How does a small protein grip a surface where greasy side chains sit right beside positive charges? That is the problem posed by this site on an HTH hxlR-type domain-containing protein from Bacteroidota. Phenylalanine, valine and tryptophan offer nonpolar surface to cover, while the arginines and lysines around them are costly to strip of water without a polar partner.

The target sequence: MNFEEFKNCGLRRSLDVLSGKWKPLILQNLFEEDRVRFVELWRNMPRVSKKVLAEQLKQLEEDFIIERIEVYNFPSEVYYKLTENGRKLGPVLSELHLWGNGLSKKMD

The starting design, a 91-residue minibinder: SLEADKALVKNMEKMLKETQKVFAAFDAANKAGDEKLAAATLKTVQGLINGLGAAIEYIAEPSDSEELGQEAADIDIKLQKTTKKTLAIIN

The two are predicted to dock like this:
């Protein structure tokens, strides 16, 4: 595989999209809830700073994994939810979770 | 600015108290069958809920202050209780 083939590789693109310490936890919250406000996500993630959370949400939005929805009626709110592409990550993340748990058991 | 954000959060506590007060007036007017007063107070409490909600989102997401963000999150919990009560009455 030359550099151009690796650069366009689906595996590389997948790893780039998931690159971010807090992205798995953000996505887990969004799989559990239909939609979530920023303050609700941050409340569920007590160790992440607001700046880091906002940056990783923006990255997921730019990668078309989540969308930011504005509602201008009552109550007027801003939400994050999974896109169709984001929902397709569910089985992928489940397999990564199982594989990662296997590493912990072997290293014990 | 941080000073402007601090002033906003101070004012948000006052807005929460006003929201709760106007909700109580709406609830009382609604129970009394006073349709004109209930409609007027409902419009006011909906505006206060939306305005305070916007202030919370402004502090929570774009602000860099963790302390102000925590204060906004604490206010949000109380605001959501009033919002749910309002929705339960009008739905």
């Amino acid at each position: 595989m030359n550099f151009e083939e690796f650069k366009n590789c689906g595996l590389r693109r997948s790893l780039d999209v998931l690159s971010g310490k807090w992205k798995p936890l953000i996505l887990q919250n969004l799989f559990e809830e239909d939609r979530v406000r920023f303050v609700e996500l941050w409340r569920n993630m007590p160790r992440v700073s607001k700046k880091v959370l906002a940056e990783q949400l923006k990255q997921l939005e730019e990668d078309f994994i989540i969308e930011r929805i504005e509602v201008y009626n009552f109550p007027s709110e801003v939400y994050y939810k999974l896109t169709e592409n984001g929902r397709k990550l569910g089985p992928v993340l489940s397999e990564l979770h199982l594989w990662g748990n296997g590493l912990s058991k072997k290293m014990d | 600015s941080l000073e402007a954000d601090k002033a906003l959060v101070k004012n948000m506590e006052k807005m929460l108290k006003e929201t709760q007060k106007v909700f109580a007036a709406f609830d009382a007017a609604n129970k009394a069958g006073d349709e004109k007063l209930a409609a007027a107070t409902l419009k006011t409490v909906q505006g206060l809920i939306n305005g305070l909600g916007a202030a919370i989102e402004y502090i929570a997401e774009p602000s860099d202050s963790e302390e102000l963000g925590q204060e906004a999150a604490d206010i949000d919990i109380k605001l959501q209780k009033t919002t749910k009560k309002t929705l339960a009455i009008i739905n």

Every structure and binding effect described here is a computational prediction, not a measurement.

The binder meets the target with its second and third helices and the loop between them. Each candidate adds mutations to the best design so far and is compared with it. Target residues are always labelled as such; all others belong to the binder.

The first candidate is Asn50His + Ala73Gly + Leu87Met + Ile90Glu. Asn50 hydrogen-bonds to the backbone of target Asn73 and Ser76, Ala73 grazes target Val39 and Arg43, and Leu87 and Ile90 both lie against target Phe74. The combination ranks far worse, and the binder cannot be placed reliably. A charge beside an aromatic ring or a helix-loosening glycine could be responsible, but neither is tested alone.

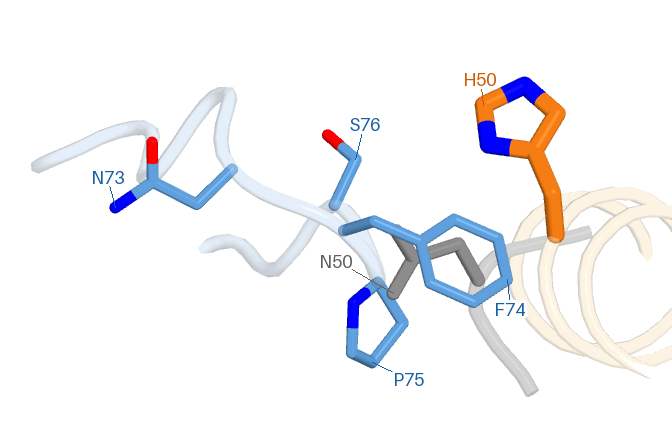
Asn50His beside target Asn73, Phe74, Pro75 and Ser76, with the old side chain gray, the new one orange and target residues blue. Here and below, any dashes link polar atoms that lie close in one sampled model; the text follows the consensus of the predictions, so the two can differ.

Next comes Gln46Leu + Ala60Leu + Ser65Gln + Ala73Trp. Gln46 rests on target Phe74 and Ala60 on target Val39, while Ser65 skims target Lys50 and Ala73 skims target Val39 and Arg43. This candidate is predicted to bind far worse, with no dependable model of the complex. Enlarging both alanines near the same target valine may crowd the interface.

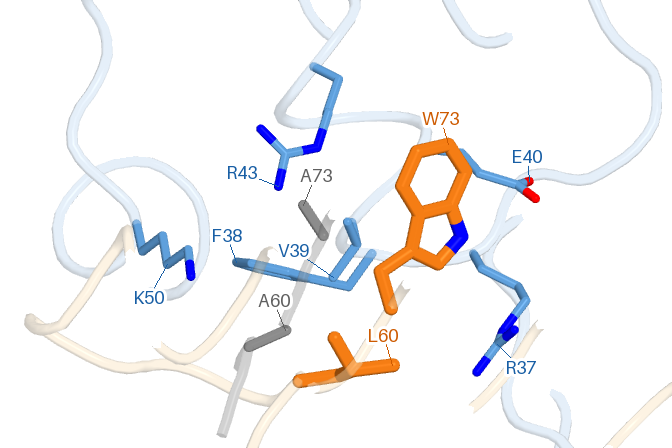
Ala60Leu and Ala73Trp near target Phe38, Val39, Arg43 and Lys50.

Gln46Lys changes only the second-helix glutamine that lies against target Phe74. It is predicted to be harmless, but brings no gain and is not kept. Lysine covers the same ring, presumably because its methylene groups serve as well as those of glutamine.

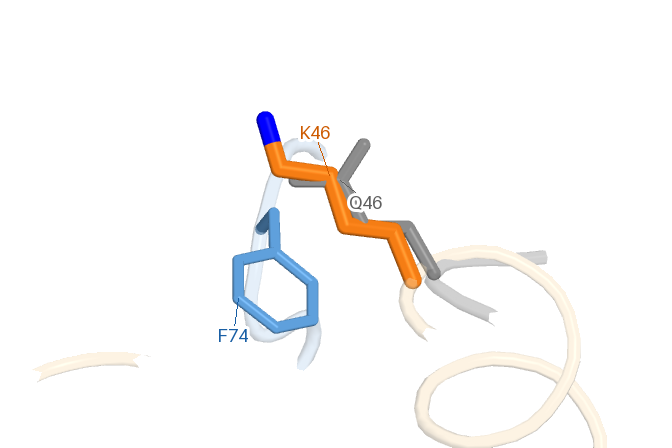
Gln46Lys next to target Phe74.

Phe23Tyr adds a hydroxyl to a first-helix residue with no lasting target contact. The ranking hardly moves, so phenylalanine stays. Tyrosine also remains clear of the target, and a backbone hydrogen bond that appears between Ala73 and target Arg43 brings no evident benefit.

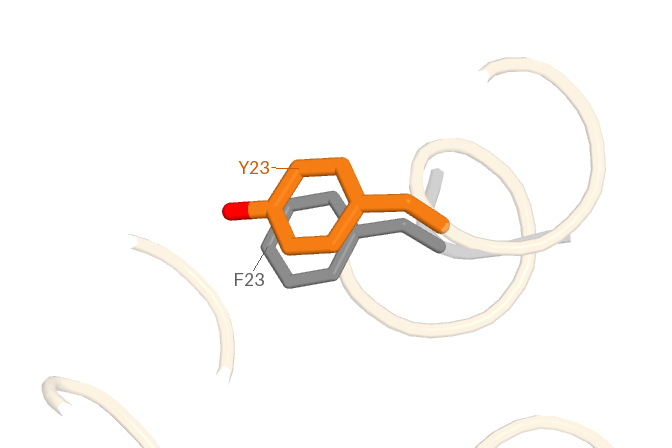
Phe23Tyr, with no target residue near enough to draw.

Ser63Ala + Glu66Asn + Gly69Asn + Asp76Leu reworks the loop and third helix. Ser63 and Glu66 hydrogen-bond with target Lys50, Gly69 brushes target Trp42 and Lys50, and Asp76 forms salt bridges with target Arg37 and Arg43. Together the mutations are expected to reduce affinity sharply, and no trustworthy binding arrangement emerges. Removing acids from a positively charged patch is a plausible cause.

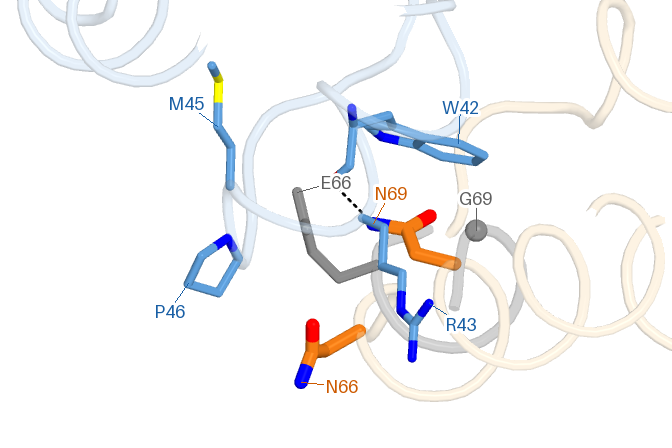
Glu66Asn and Gly69Asn near target Trp42 and Arg43, with the old binder laid onto the new pose.

In Glu61Gln + Asp64Tyr + Ser65Val + Gln80Arg, the most connected residue replaced is Glu61, which touches target Phe38, pairs with target Arg68 and hydrogen-bonds to target Tyr80. Asp64 and Ser65 graze target Lys50, and Gln80 leans on target Arg37. The result ranks far worse and its placement is uncertain. Trading away acids while adding an arginine probably suits this basic surface poorly.

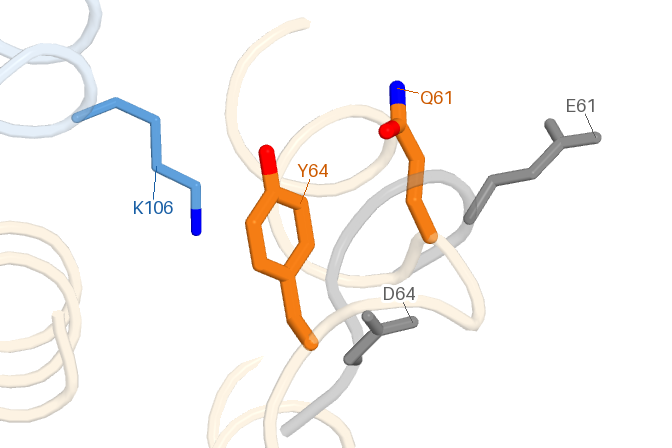
Glu61Gln and Asp64Tyr with target Lys106, the old binder overlaid on the new pose.

Asp76Asn swaps the aspartate that bridges target Arg37 and Arg43 for a neutral amide of nearly identical shape. Predicted binding is far worse, and the complex can no longer be modelled with confidence. Because size is preserved, the negative charge itself seems to be what the arginines need.

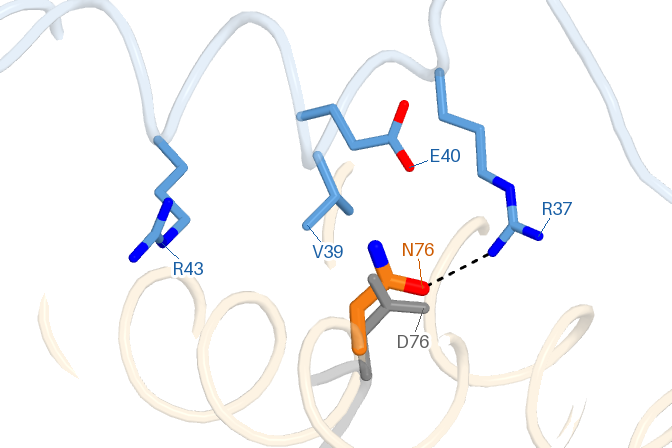
Asp76Asn among target Arg37, Val39, Glu40 and Arg43.

Ala60Val enlarges a second-helix alanine that touches target Val39 and makes a backbone hydrogen bond to target Lys50. It ranks far better and becomes the best design so far. Valine retains those contacts and also reaches target Phe38 and Trp42, while Ala73 gains a backbone hydrogen bond to target Arg43. That bond also appears with Phe23Tyr, to little effect, so the likelier explanation is that valine's branched side chain fills a hydrophobic hollow that alanine leaves partly empty.

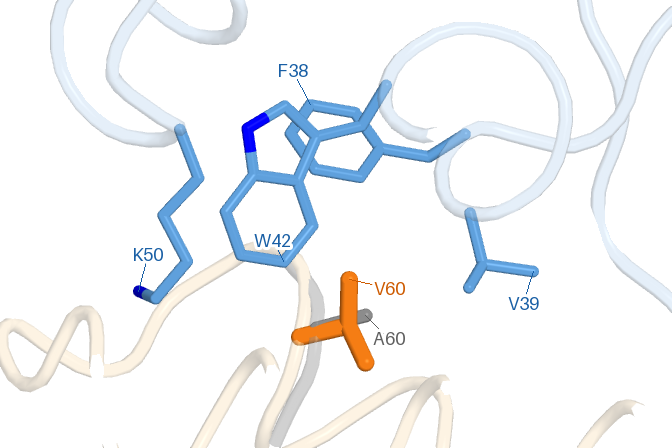
Ala60Val with target Phe38, Val39, Trp42 and Lys50.

With Val60 in place, Ile77Glu puts an acid where isoleucine lies along target Arg43. Expected affinity is essentially unchanged, and the mutation is dropped. Glutamate only grazes the arginine, although Glu61 picks up a backbone hydrogen bond to target Lys50. Nearby opposite charges evidently do not guarantee a salt bridge.

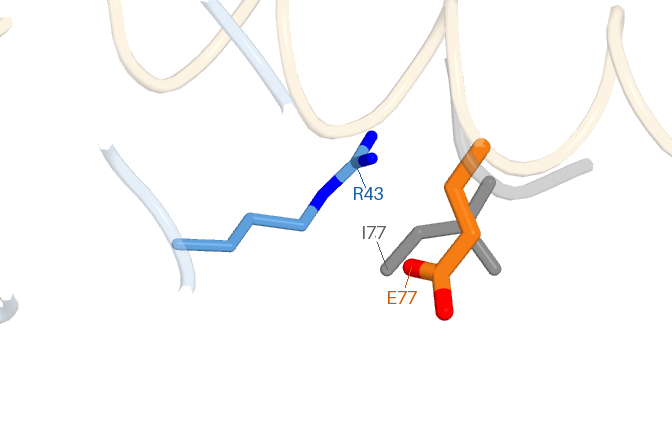
Ile77Glu beside target Arg43.

Glu18Leu + Gln46Lys + Pro62Leu + Ala73Ser spans all three helices. Glu18 has no persistent target contact, Gln46 meets target Phe74, Pro62 brushes target Lys50, and Ala73 has its backbone bond to target Arg43. The set is predicted to bind better, and all four mutations are carried forward.

Ser73 keeps the backbone bond and adds a side-chain hydrogen bond to the same arginine. Lys46 stays on target Phe74, and neither new leucine holds a steady contact. Elsewhere, Gln80 settles against target Arg37 as Glu57 loses a salt bridge to it. The serine hydroxyl is an appealing explanation, but replacing a helical proline could also matter, and the gain belongs to the set.

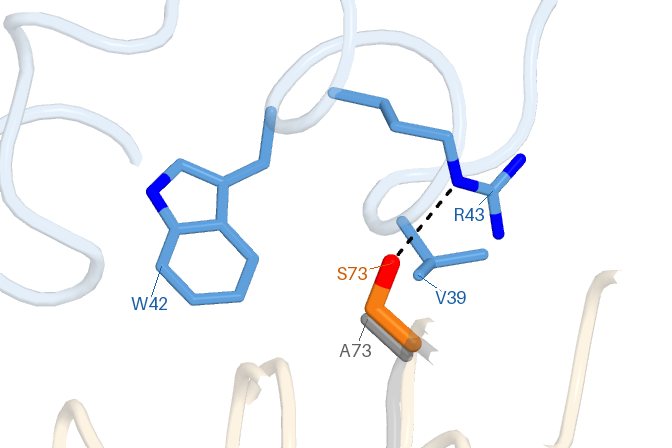
Ala73Ser near target Val39, Trp42 and Arg43.

Glu66Asp shortens an acid that lies against target Ser49 and Lys50 and hydrogen-bonds to that lysine's backbone. The change is predicted to be neutral and is not adopted. Aspartate now contacts target Trp42 and Ser49 while preserving the charge and the hydrogen bond, which may be why length matters little.

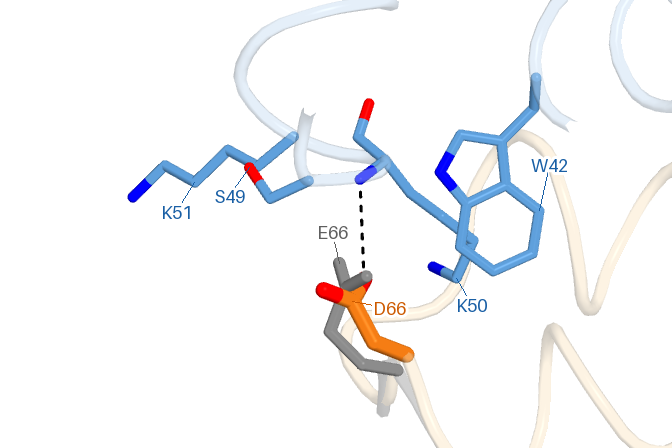
Glu66Asp with target Trp42, Ser49, Lys50 and Lys51.

Asp76Leu places a hydrocarbon where aspartate pairs with target Arg37 and Arg43. This is expected to hurt badly, leaving no reliable placement for the binder. Like asparagine, leucine cannot offset the arginines' charge, which strengthens the case for an acid here.

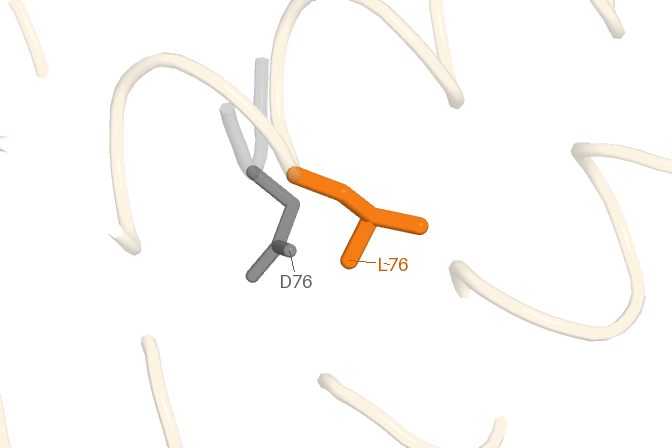
Asp76Leu, with the old binder laid onto the new pose and no target residue near enough to draw.

The next candidate is Ser65Asp + Ser73Val + Ile77Tyr + Leu87Tyr. Ser65 skims target Lys50, Ser73 and Ile77 engage target Arg43, and Leu87 covers target Phe74 and Pro75. It ranks far worse. Val73 nestles against target Val39, Trp42 and Arg43 but gives up the hydrogen bonding, Tyr77 scarcely reaches that arginine, and Tyr87 loses target Phe74. Asp65 remains peripheral. The added nonpolar contact apparently cannot repay these losses.

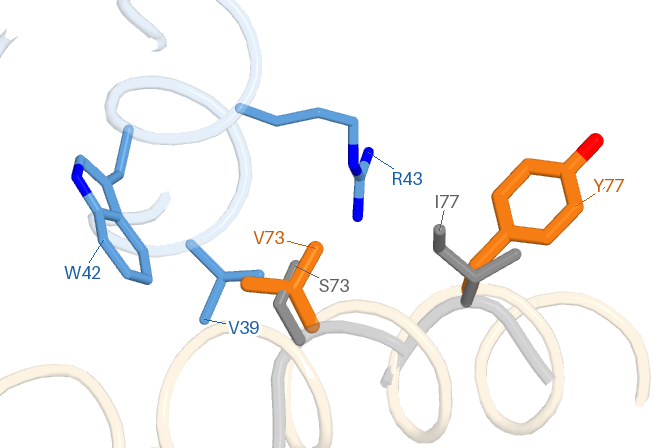
Ser73Val and Ile77Tyr beside target Val39, Trp42 and Arg43.

Gln70Leu alters a third-helix residue in glancing contact with target Trp42. The candidate ranks level with the best design so far, so glutamine remains. Leucine does sit more fully against the ring, and the contacts do not explain why this earns nothing.

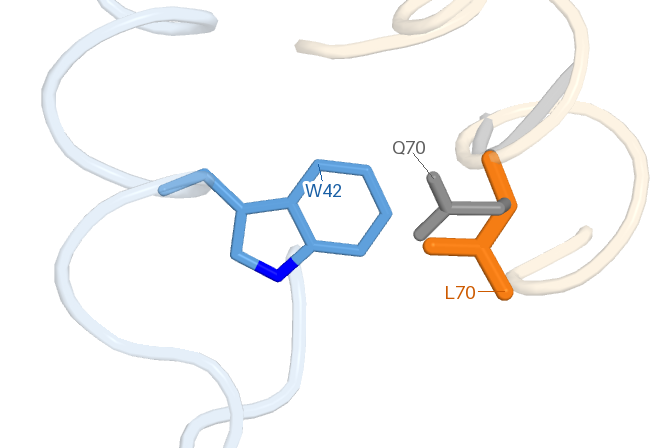
Gln70Leu next to target Trp42.

Glu61Met + Glu66Tyr + Thr86Tyr + Leu87Tyr changes both ends of the interface. Glu61 engages target Phe38, Arg68 and Tyr80, Glu66 holds target Ser49 and Lys50, and Thr86 and Leu87 flank target Phe74. Predicted affinity falls steeply. Met61 keeps only target Phe38, Tyr66 shifts to target Trp42, and neither Tyr86 nor Tyr87 maintains a contact. Val60 also loses its backbone bond to target Lys50. The damage probably reflects both lost polar bonds and poorer packing.

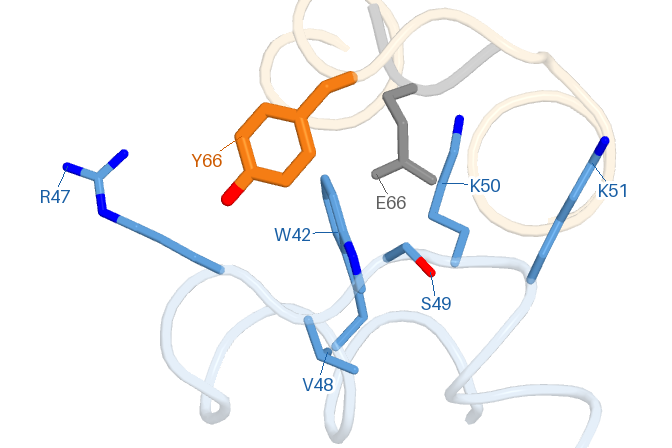
Glu66Tyr near target Trp42, Ser49 and Lys50.

Glu61His + Glu66Lys + Asp76Trp + Thr83Val replaces the acids facing target Arg68, Lys50, Arg37 and Arg43, along with a threonine on target Pro75. The combination is predicted to be very harmful, and its binding geometry is unresolved. Given the single mutations at Asp76, losing that acid could be enough to account for it.

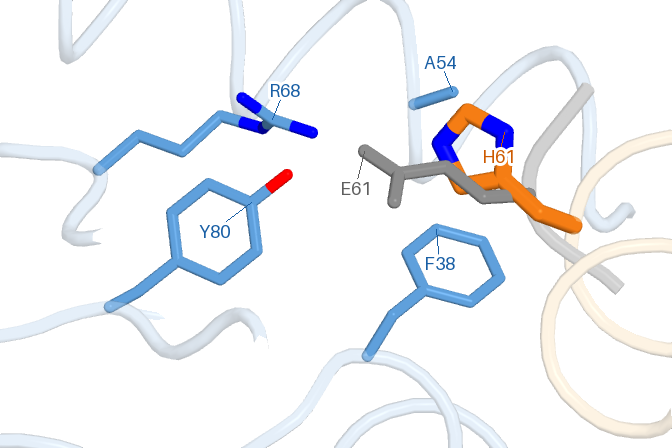
Glu61His among target Phe38, Ala54, Arg68 and Tyr80.

Glu57Arg + Glu61Arg + Glu66Gln + Leu87Met acts on residues that contact target Val78, Arg68, Lys50 and Phe74, respectively. It ranks about the same and is not kept. Arg57 forms a salt bridge with target Glu77 and a hydrogen bond to the backbone of target Ser76. Arg61 lies against target Phe38 and Ala54, though close to the like charge of target Arg68. Gln66 and Val60 lack the former hydrogen bonds to target Lys50, while Met87 preserves leucine's contacts. The new bonds at position 57 may offset the losses, and Asp76 is untouched.

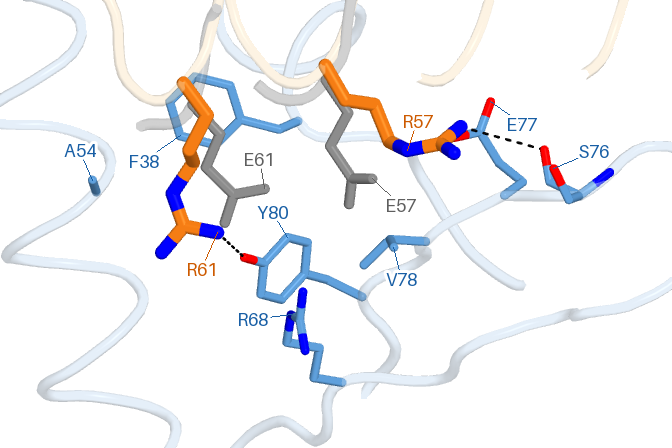
Glu61Arg and Glu57Arg with target Phe38, Arg68, Ser76 and Glu77.

Asp64Val removes a loop acid at the fringe of target Lys50. No real change in affinity is expected, and aspartate stays. Valine makes equally slight contact, suggesting that this peripheral charge contributes little.

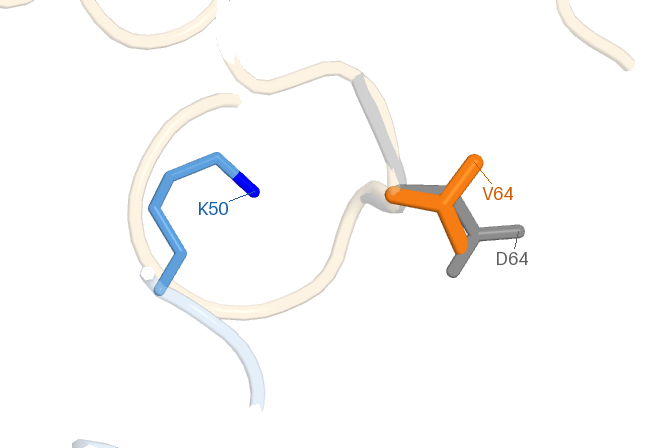
Asp64Val beside target Lys50.

Val60Trp puts a large aromatic ring where valine meets target Phe38, Val39 and Trp42. The candidate is predicted to bind far worse. Tryptophan keeps those neighbours and adds target Arg37, and the backbone bond to target Lys50 passes to Ile59. However, Ser73 loses its hydrogen bonds to target Arg43, and Asp76 loses its salt bridge to the same residue. The ring seems to overfill the hollow and disturb the polar network next door.

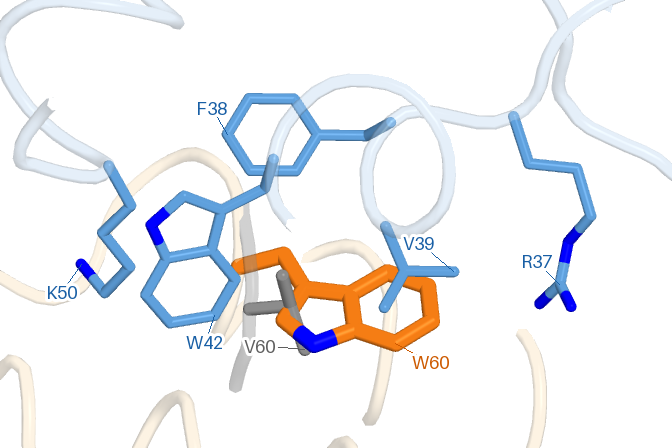
Val60Trp with target Arg37, Phe38, Val39, Trp42 and Lys50.

The best design overall carries Glu18Leu + Gln46Lys + Ala60Val + Pro62Leu + Ala73Ser. It ranks far better than the start, and its interface is predicted with confidence.

Its sequence: SLEADKALVKNMEKMLKLTQKVFAAFDAANKAGDEKLAAATLKTVKGLINGLGAAIEYIVELSDSEELGQEASDIDIKLQKTTKKTLAIIN

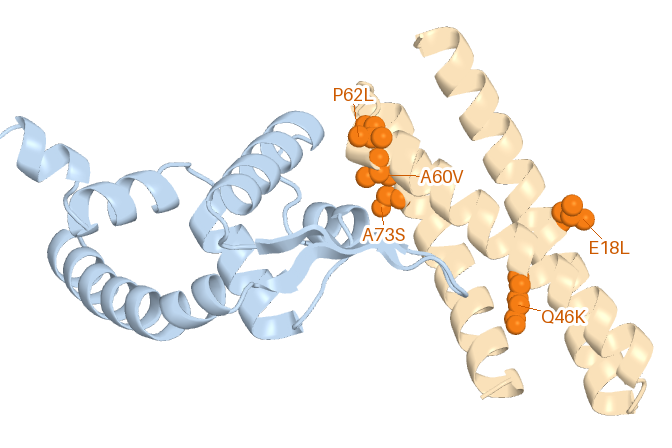
The final complex, with the target pale blue, the binder pale orange and side chains that differ from the start as orange spheres.

What does this target want from a binder? The predictions most clearly favor an acid at position 76, facing target Arg37 and Arg43, and a compact hydrophobic side chain at 60, against target Phe38, Val39 and Trp42. Valine suits that hollow, where alanine appears too small and tryptophan too large. A small hydrogen-bonding residue at 73 also looks useful for holding target Arg43, although serine is only tested alongside other mutations.

Around this core, the favored design uses Glu61 to reach target Arg68 and Tyr80, and Glu66 and Asn50 to bond with the target backbone. The glutamates allow some latitude: aspartate is tolerated at 66, and both can be replaced in a combination that includes Arg57. Lys46, Ile49, Thr83, Thr86, Leu87 and Ile90 supply an aliphatic lining for target Phe74 and Pro75.

The predictions argue against neutralizing Asp76, overfilling position 60 or giving up the bonds to target Arg43, and, less certainly, against bulky aromatics at 86 and 87. They favor filling the nonpolar hollow snugly while leaving the neighbouring arginines with their polar partners.